Side-chain replacements in an antibody against GmuR

The starting design is an antibody Fv, a pair of heavy-chain and light-chain variable domains, directed at the HTH-type transcriptional regulator GmuR from Lactobacillaceae. All structures and binding effects described here are predicted, not measured.

Target sequence: MCLYKNDEVYDIIRQRVLDGRPAKLEYTVMPVNRIPGITIDVLHKSIYSYIQNDLGLKIGKDSRVITAEKSDAYDIKYLDCMSDDPVLCVQQKAFLEDGRPFELSESRNRYDRGALTVSGD

Starting design: VH: EVQLQQSGAELVRAGSSVKMSCKASGYSIFIYSMNWVKQRPGQGLEWIGYISPFEGGTKYNEKFKGKTTLTVDKSSSTAYMQLRSLTSEDSAVYFCARSRIYRMFRAFKYWGQGTTLTVSS VL: DIQMTQTTSSLSASLGDRVTISCRASQDIDDFVNWYQQKPDGTVSLLIYYAAFLKSGVPSRFSGSGSGTDYSLTISNLEQEDIATYFCQQSDSSPFTFGGGTKLEIK

Numbering runs sequentially along each chain. The heavy-chain CDR-H3 loop lies across target strands bearing Asp11, Tyr27, Val29 and Glu106, while CDR-H2 reaches Pro31 and Pro101. The light chain meets the target helix around Tyr74. Each mutant is compared with the reference, the best design so far, initially the starting design.

The first mutant carries light-chain Leu54→Tyr, in CDR-L2, where the leucine only grazes target Ala73. Per the model, the replacement probably impairs recognition severely. No reliable pose emerges, and so slight an original contact does not explain why.

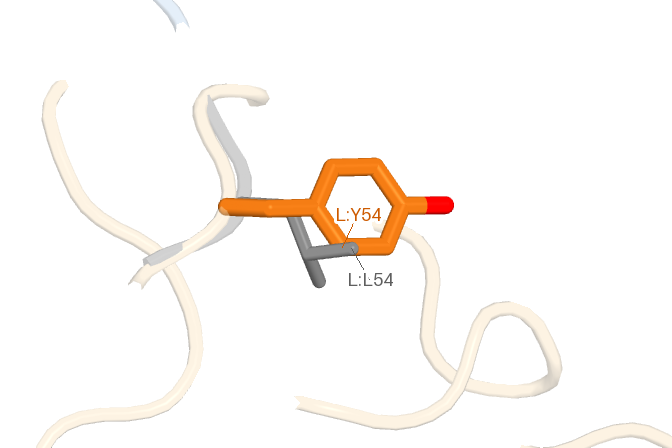
Light-chain Leu54→Tyr on the reference pose, with no target residue near enough to draw; close-ups show old side chains gray, new ones orange and target residues blue. Only one of the repeated predictions is pictured each time, with dashes for its possible hydrogen bonds; some don't hold up in repeat predictions, and the text doesn't count them.

Heavy-chain Tyr32→Phe removes the hydroxyl from a CDR-H1 residue that hydrogen-bonds to target Gln91. This mutant is predicted to be about as able to bind as the reference. The phenylalanine makes no lasting contact, and the salt bridge from heavy-chain Glu55 to target Arg34 also disappears, so both interactions seem dispensable.

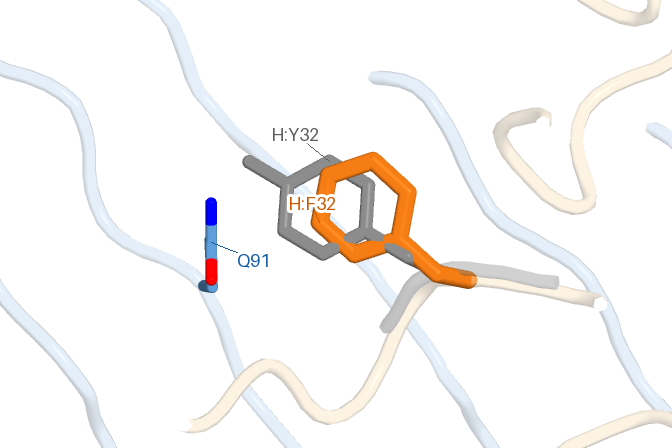
Heavy-chain Tyr32→Phe with target Gln91.

Heavy-chain Phe54→Asp alters a CDR-H2 residue resting against target Pro31 and the stretch from Pro101 to Leu104. With aspartate, the modelled antibody holds the target far less firmly. It finds no convincing pose, probably because a small, charged group is costly to bury on this largely nonpolar patch.

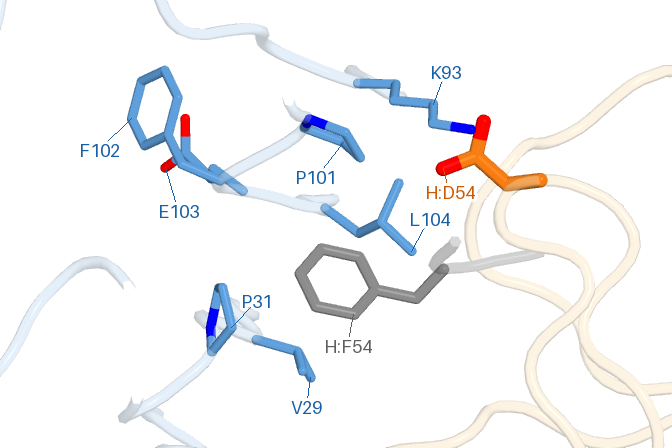
Heavy-chain Phe54→Asp on the reference pose, with target residues including Pro31, Pro101 and Leu104.

Heavy-chain Arg103, in CDR-H3, lies against target Tyr4 and Asp11 and hydrogen-bonds to Asp11 through its backbone. For Arg103→Lys, the computed verdict is a gain, and the mutant becomes the reference. Lysine keeps these contacts, and light-chain Phe32 now meets target Tyr4, although the Glu55 salt bridge is lost. The slimmer side chain may fit better while preserving positive charge near Asp11.

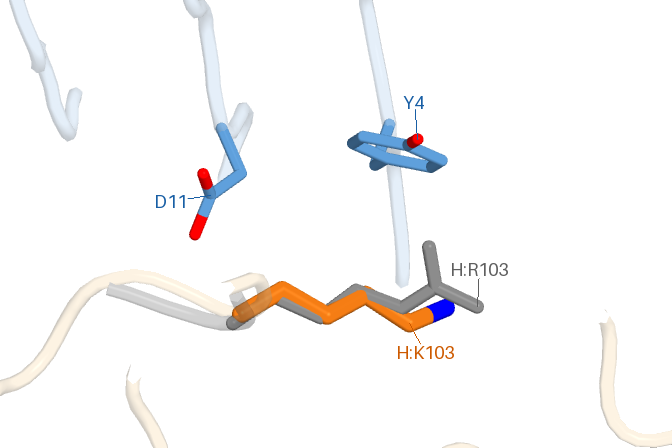
Heavy-chain Arg103→Lys with target Tyr4 and Asp11.

Heavy-chain Phe54→Glu replaces the ring that now touches target Val29, Pro31, Pro101 and Leu104. The prediction is a large regression from the reference. No dependable pose is found. Glutamate reaches farther than aspartate but presumably brings the same unwelcome charge.

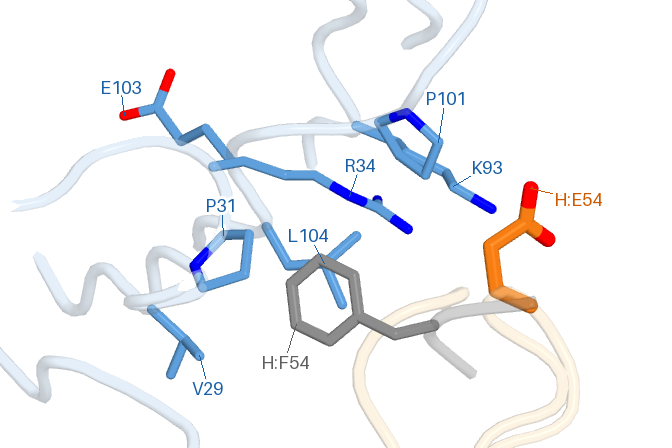
Heavy-chain Phe54→Glu on the reference pose, with target residues including Val29, Pro31, Pro101 and Leu104.

Heavy-chain Phe54→Tyr adds just a hydroxyl to the ring on that same patch. Set against the reference, this mutant is expected to bind much more weakly. Its pose is again uncertain. Together, the replacements here suggest a snug, nonpolar site that accepts neither a charge nor a polar extension of the ring.

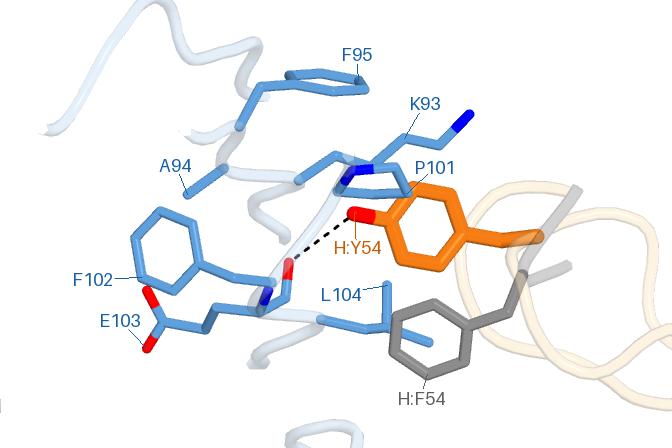
Heavy-chain Phe54→Tyr with target residues including Lys93, Phe95, Pro101 and Leu104.

Light-chain Tyr49→Trp changes a framework residue that hydrogen-bonds to the backbone of target Tyr74. The model indicates that recognition probably suffers greatly. No trustworthy pose results. Tryptophan lacks the hydroxyl, and its larger ring may crowd the helix.

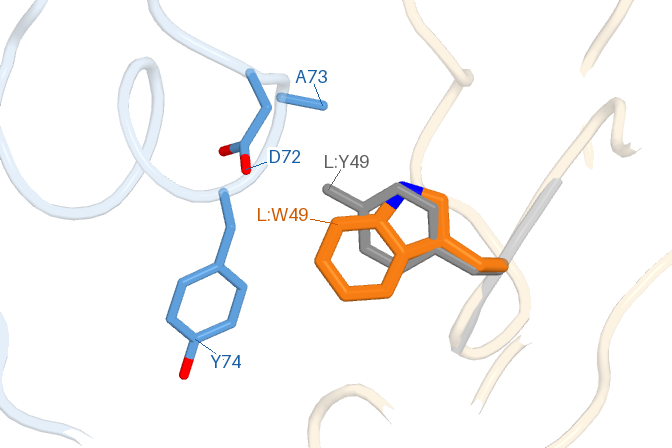
Light-chain Tyr49→Trp on the reference pose, with target Asp72, Ala73 and Tyr74.

Heavy-chain Glu55→Leu alters a CDR-H2 residue that, in the current reference, simply rests on target Pro101. This mutant is predicted to be better able to bind, and it becomes the reference. The pose shifts: leucine contacts target Val29, Pro31 and Pro101 through Leu104, while neighboring heavy-chain Phe54 gains target Lys93 and Phe95. A hydrophobic side chain probably suits this surface better than a carboxylate without a steady partner.

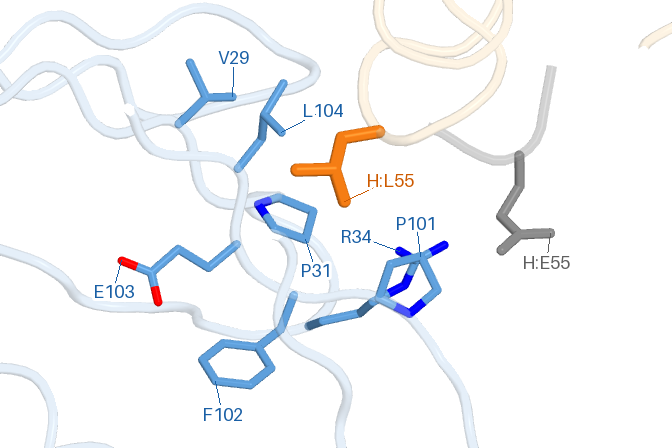
Heavy-chain Glu55→Leu, with the old binder laid onto the new pose and target residues including Val29, Pro31, Pro101 and Leu104.

Heavy-chain Phe105→Arg replaces a CDR-H3 ring lying against target Tyr27 and Tyr74. With arginine, the antibody is expected to hold the target less firmly. The new residue still touches those tyrosines, hydrogen-bonds to Tyr27 and forms salt bridges with target Asp72 and Asp75, but it also approaches target Arg108. Repulsion and the loss of aromatic packing may outweigh the added polar bonds.

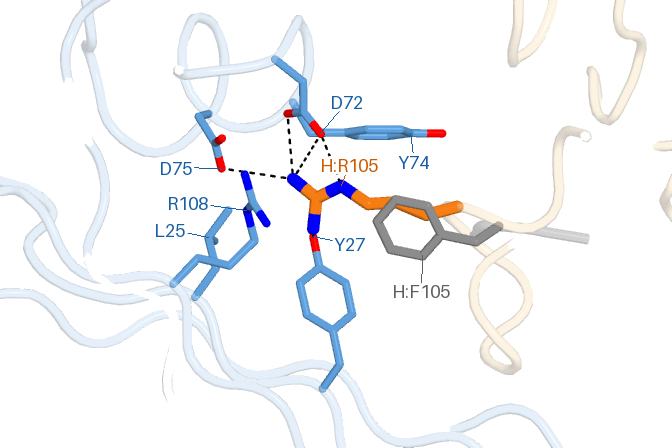
Heavy-chain Phe105→Arg with target residues including Tyr27, Asp72, Tyr74, Asp75 and Arg108.

Heavy-chain Tyr102, in CDR-H3, covers target Tyr27 through Val29 and Leu104 through Glu106, hydrogen-bonding to the backbone of Ser105 and Glu106. For Tyr102→Phe, the computed verdict is roughly neutral, so tyrosine stays. Phenylalanine preserves the packing without the hydrogen bonds, suggesting that the ring matters more than the hydroxyl.

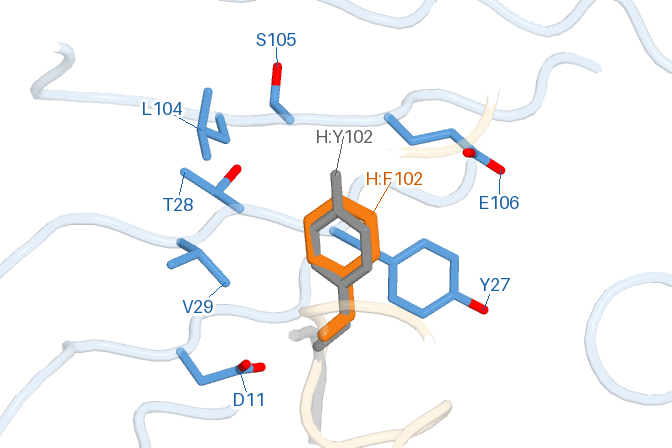
Heavy-chain Tyr102→Phe with target residues including Tyr27, Val29, Ser105 and Glu106.

Heavy-chain Arg100→Trp exchanges a CDR-H3 residue that forms a salt bridge with target Glu106. The model places this mutant far behind the reference. Tryptophan finds no stable contact with the target, so the likely cost is a charge pair given up with nothing in its place.

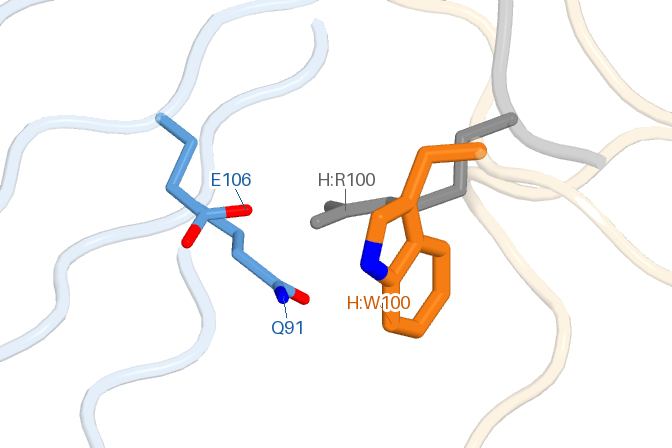
Heavy-chain Arg100→Trp with target Gln91 and Glu106.

Heavy-chain Gly57→Val adds a side chain at a CDR-H2 position with no consistent target contact. Relative to the reference, the mutant is predicted to bind more tightly, and it takes over that role. Valine rests against target Glu8, which also gains a hydrogen bond from heavy-chain Tyr50 and contact with heavy-chain Lys59. The backbone of heavy-chain Leu55 now bonds to target Arg34. Valine may fill a gap and steady the loop.

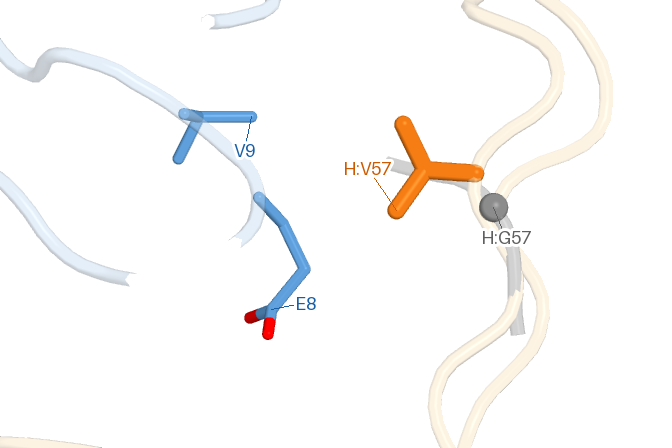
Heavy-chain Gly57→Val with target Glu8 and Val9.

Heavy-chain Ile101→Met changes a CDR-H3 residue touching target Val29. According to the model, recognition probably remains about the same, and isoleucine is retained. Methionine reaches target Leu104 as well, but either hydrophobic side chain seems adequate.

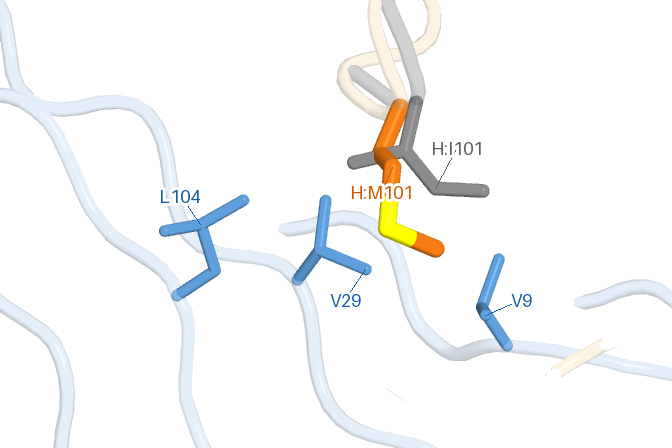
Heavy-chain Ile101→Met with target Val9, Val29 and Leu104.

Heavy-chain Lys103→Tyr puts a neutral ring where lysine meets target Tyr4 and Asp11. This mutant is predicted to be much less able to bind. The local contacts survive, but links elsewhere vanish, including heavy-chain Tyr50 to target Glu8 and heavy-chain Lys59 to target Asp7. Losing positive charge beside Asp11 is a plausible cause.

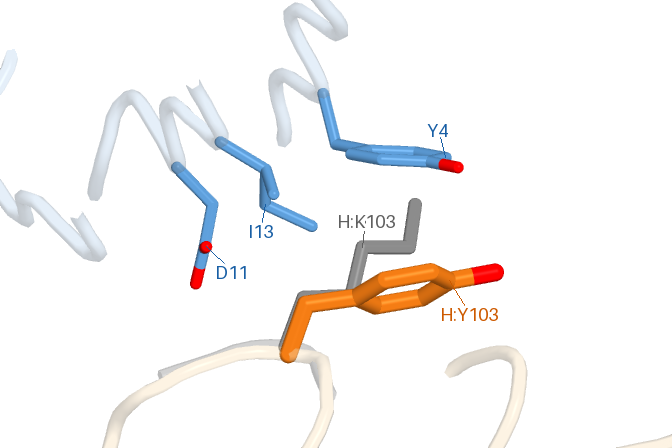
Heavy-chain Lys103→Tyr with target Tyr4, Asp11 and Ile13.

Heavy-chain Ile31→Leu alters a CDR-H1 residue that only brushes target Gln91, Lys93 and Leu104. With leucine, the modelled antibody holds the target about as firmly, and the reference stands. Leucine settles against Lys93, but this peripheral contact apparently adds little.

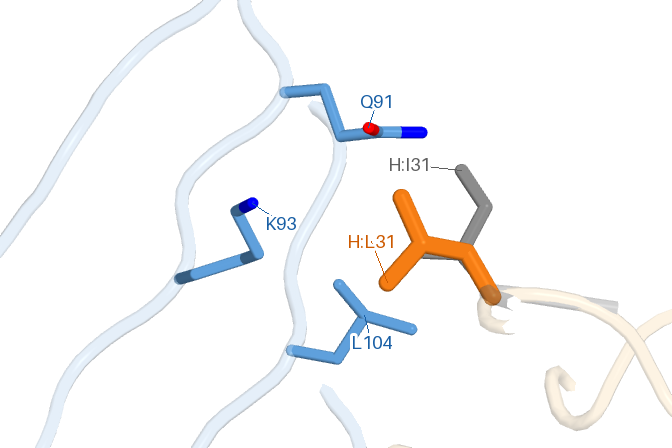
Heavy-chain Ile31→Leu with target Gln91, Lys93 and Leu104.

Heavy-chain Tyr102→Asn removes the ring spanning the target strands around Val29 and Ser105. The computed verdict is a loss. Asparagine touches only Val29, and the links from heavy-chain Tyr50 and Lys59 to target Glu8 and Asp7, respectively, disappear. Since phenylalanine is tolerated, the missing broad aromatic surface is the likely reason.

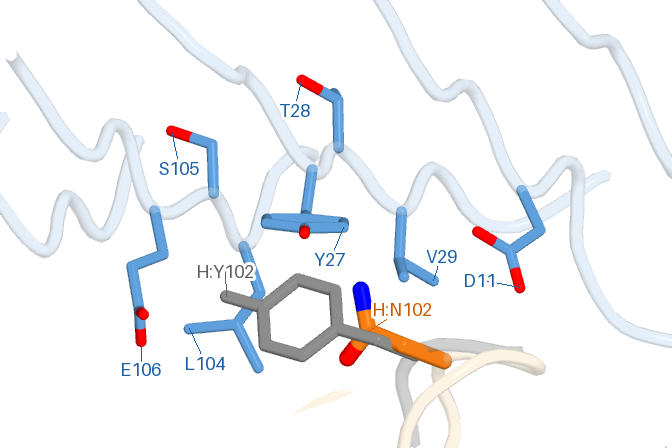
Heavy-chain Tyr102→Asn with target residues including Tyr27, Val29, Ser105 and Glu106.

Heavy-chain Lys103→Gln places a flexible, uncharged side chain at the contact with target Tyr4 and Asp11. The prediction is a steep decline from the reference. Glutamine keeps the local contacts, while heavy-chain Tyr50 loses target Glu8 and heavy-chain Phe54 loses target Phe95 and Pro101. Both neutral residues tried here fare badly, which points to charge rather than bulk alone.

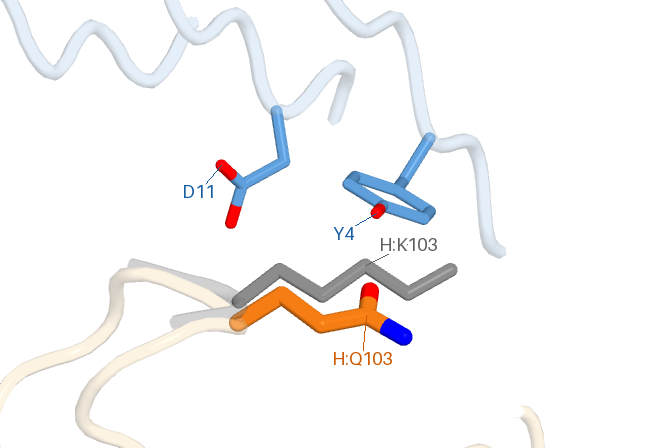
Heavy-chain Lys103→Gln with target Tyr4 and Asp11.

The best design overall carries the heavy-chain replacements Arg103→Lys, Glu55→Leu and Gly57→Val. It is predicted to bind far better than the starting design, with a confidently modelled interface.

Final design: VH: EVQLQQSGAELVRAGSSVKMSCKASGYSIFIYSMNWVKQRPGQGLEWIGYISPFLGVTKYNEKFKGKTTLTVDKSSSTAYMQLRSLTSEDSAVYFCARSRIYKMFRAFKYWGQGTTLTVSS VL: DIQMTQTTSSLSASLGDRVTISCRASQDIDDFVNWYQQKPDGTVSLLIYYAAFLKSGVPSRFSGSGSGTDYSLTISNLEQEDIATYFCQQSDSSPFTFGGGTKLEIK

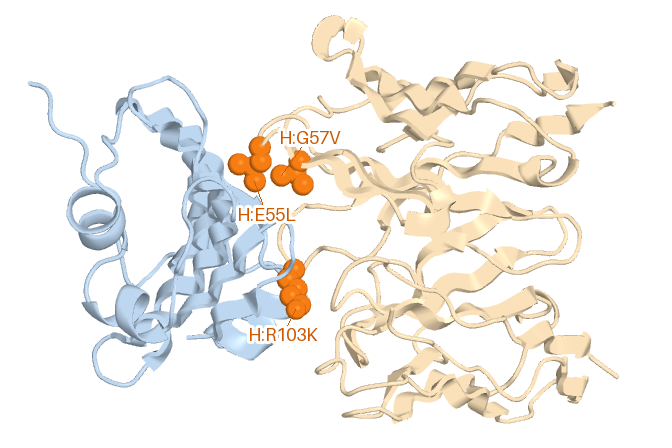
The final complex, with the target pale blue, the antibody pale orange and the side chains that differ from the start as orange spheres.

Against this target, the predictions favor hydrophobic packing flanked by well-placed positive charges. In heavy-chain CDR-H2, they favor phenylalanine at 54 and leucine at 55 over the target surface formed by Val29, Pro31, Phe95, Pro101 and Leu104, with valine at 57 beside target Glu8. In CDR-H3, they favor aromatic rings at 102 and 105 against target Tyr27 and its neighbors, arginine at 100 for target Glu106, and a positive residue, preferably lysine, at 103 near target Asp11. Heavy-chain positions 31, 32 and 101 tolerate the conservative replacements tried.

The predictions argue against acidic residues or tyrosine at heavy-chain 54, neutral residues at 103, a small polar residue at 102, tryptophan at 100 and arginine at 105. On the light chain, they favor keeping Tyr49 and Leu54 by the target helix rather than substituting larger aromatic side chains.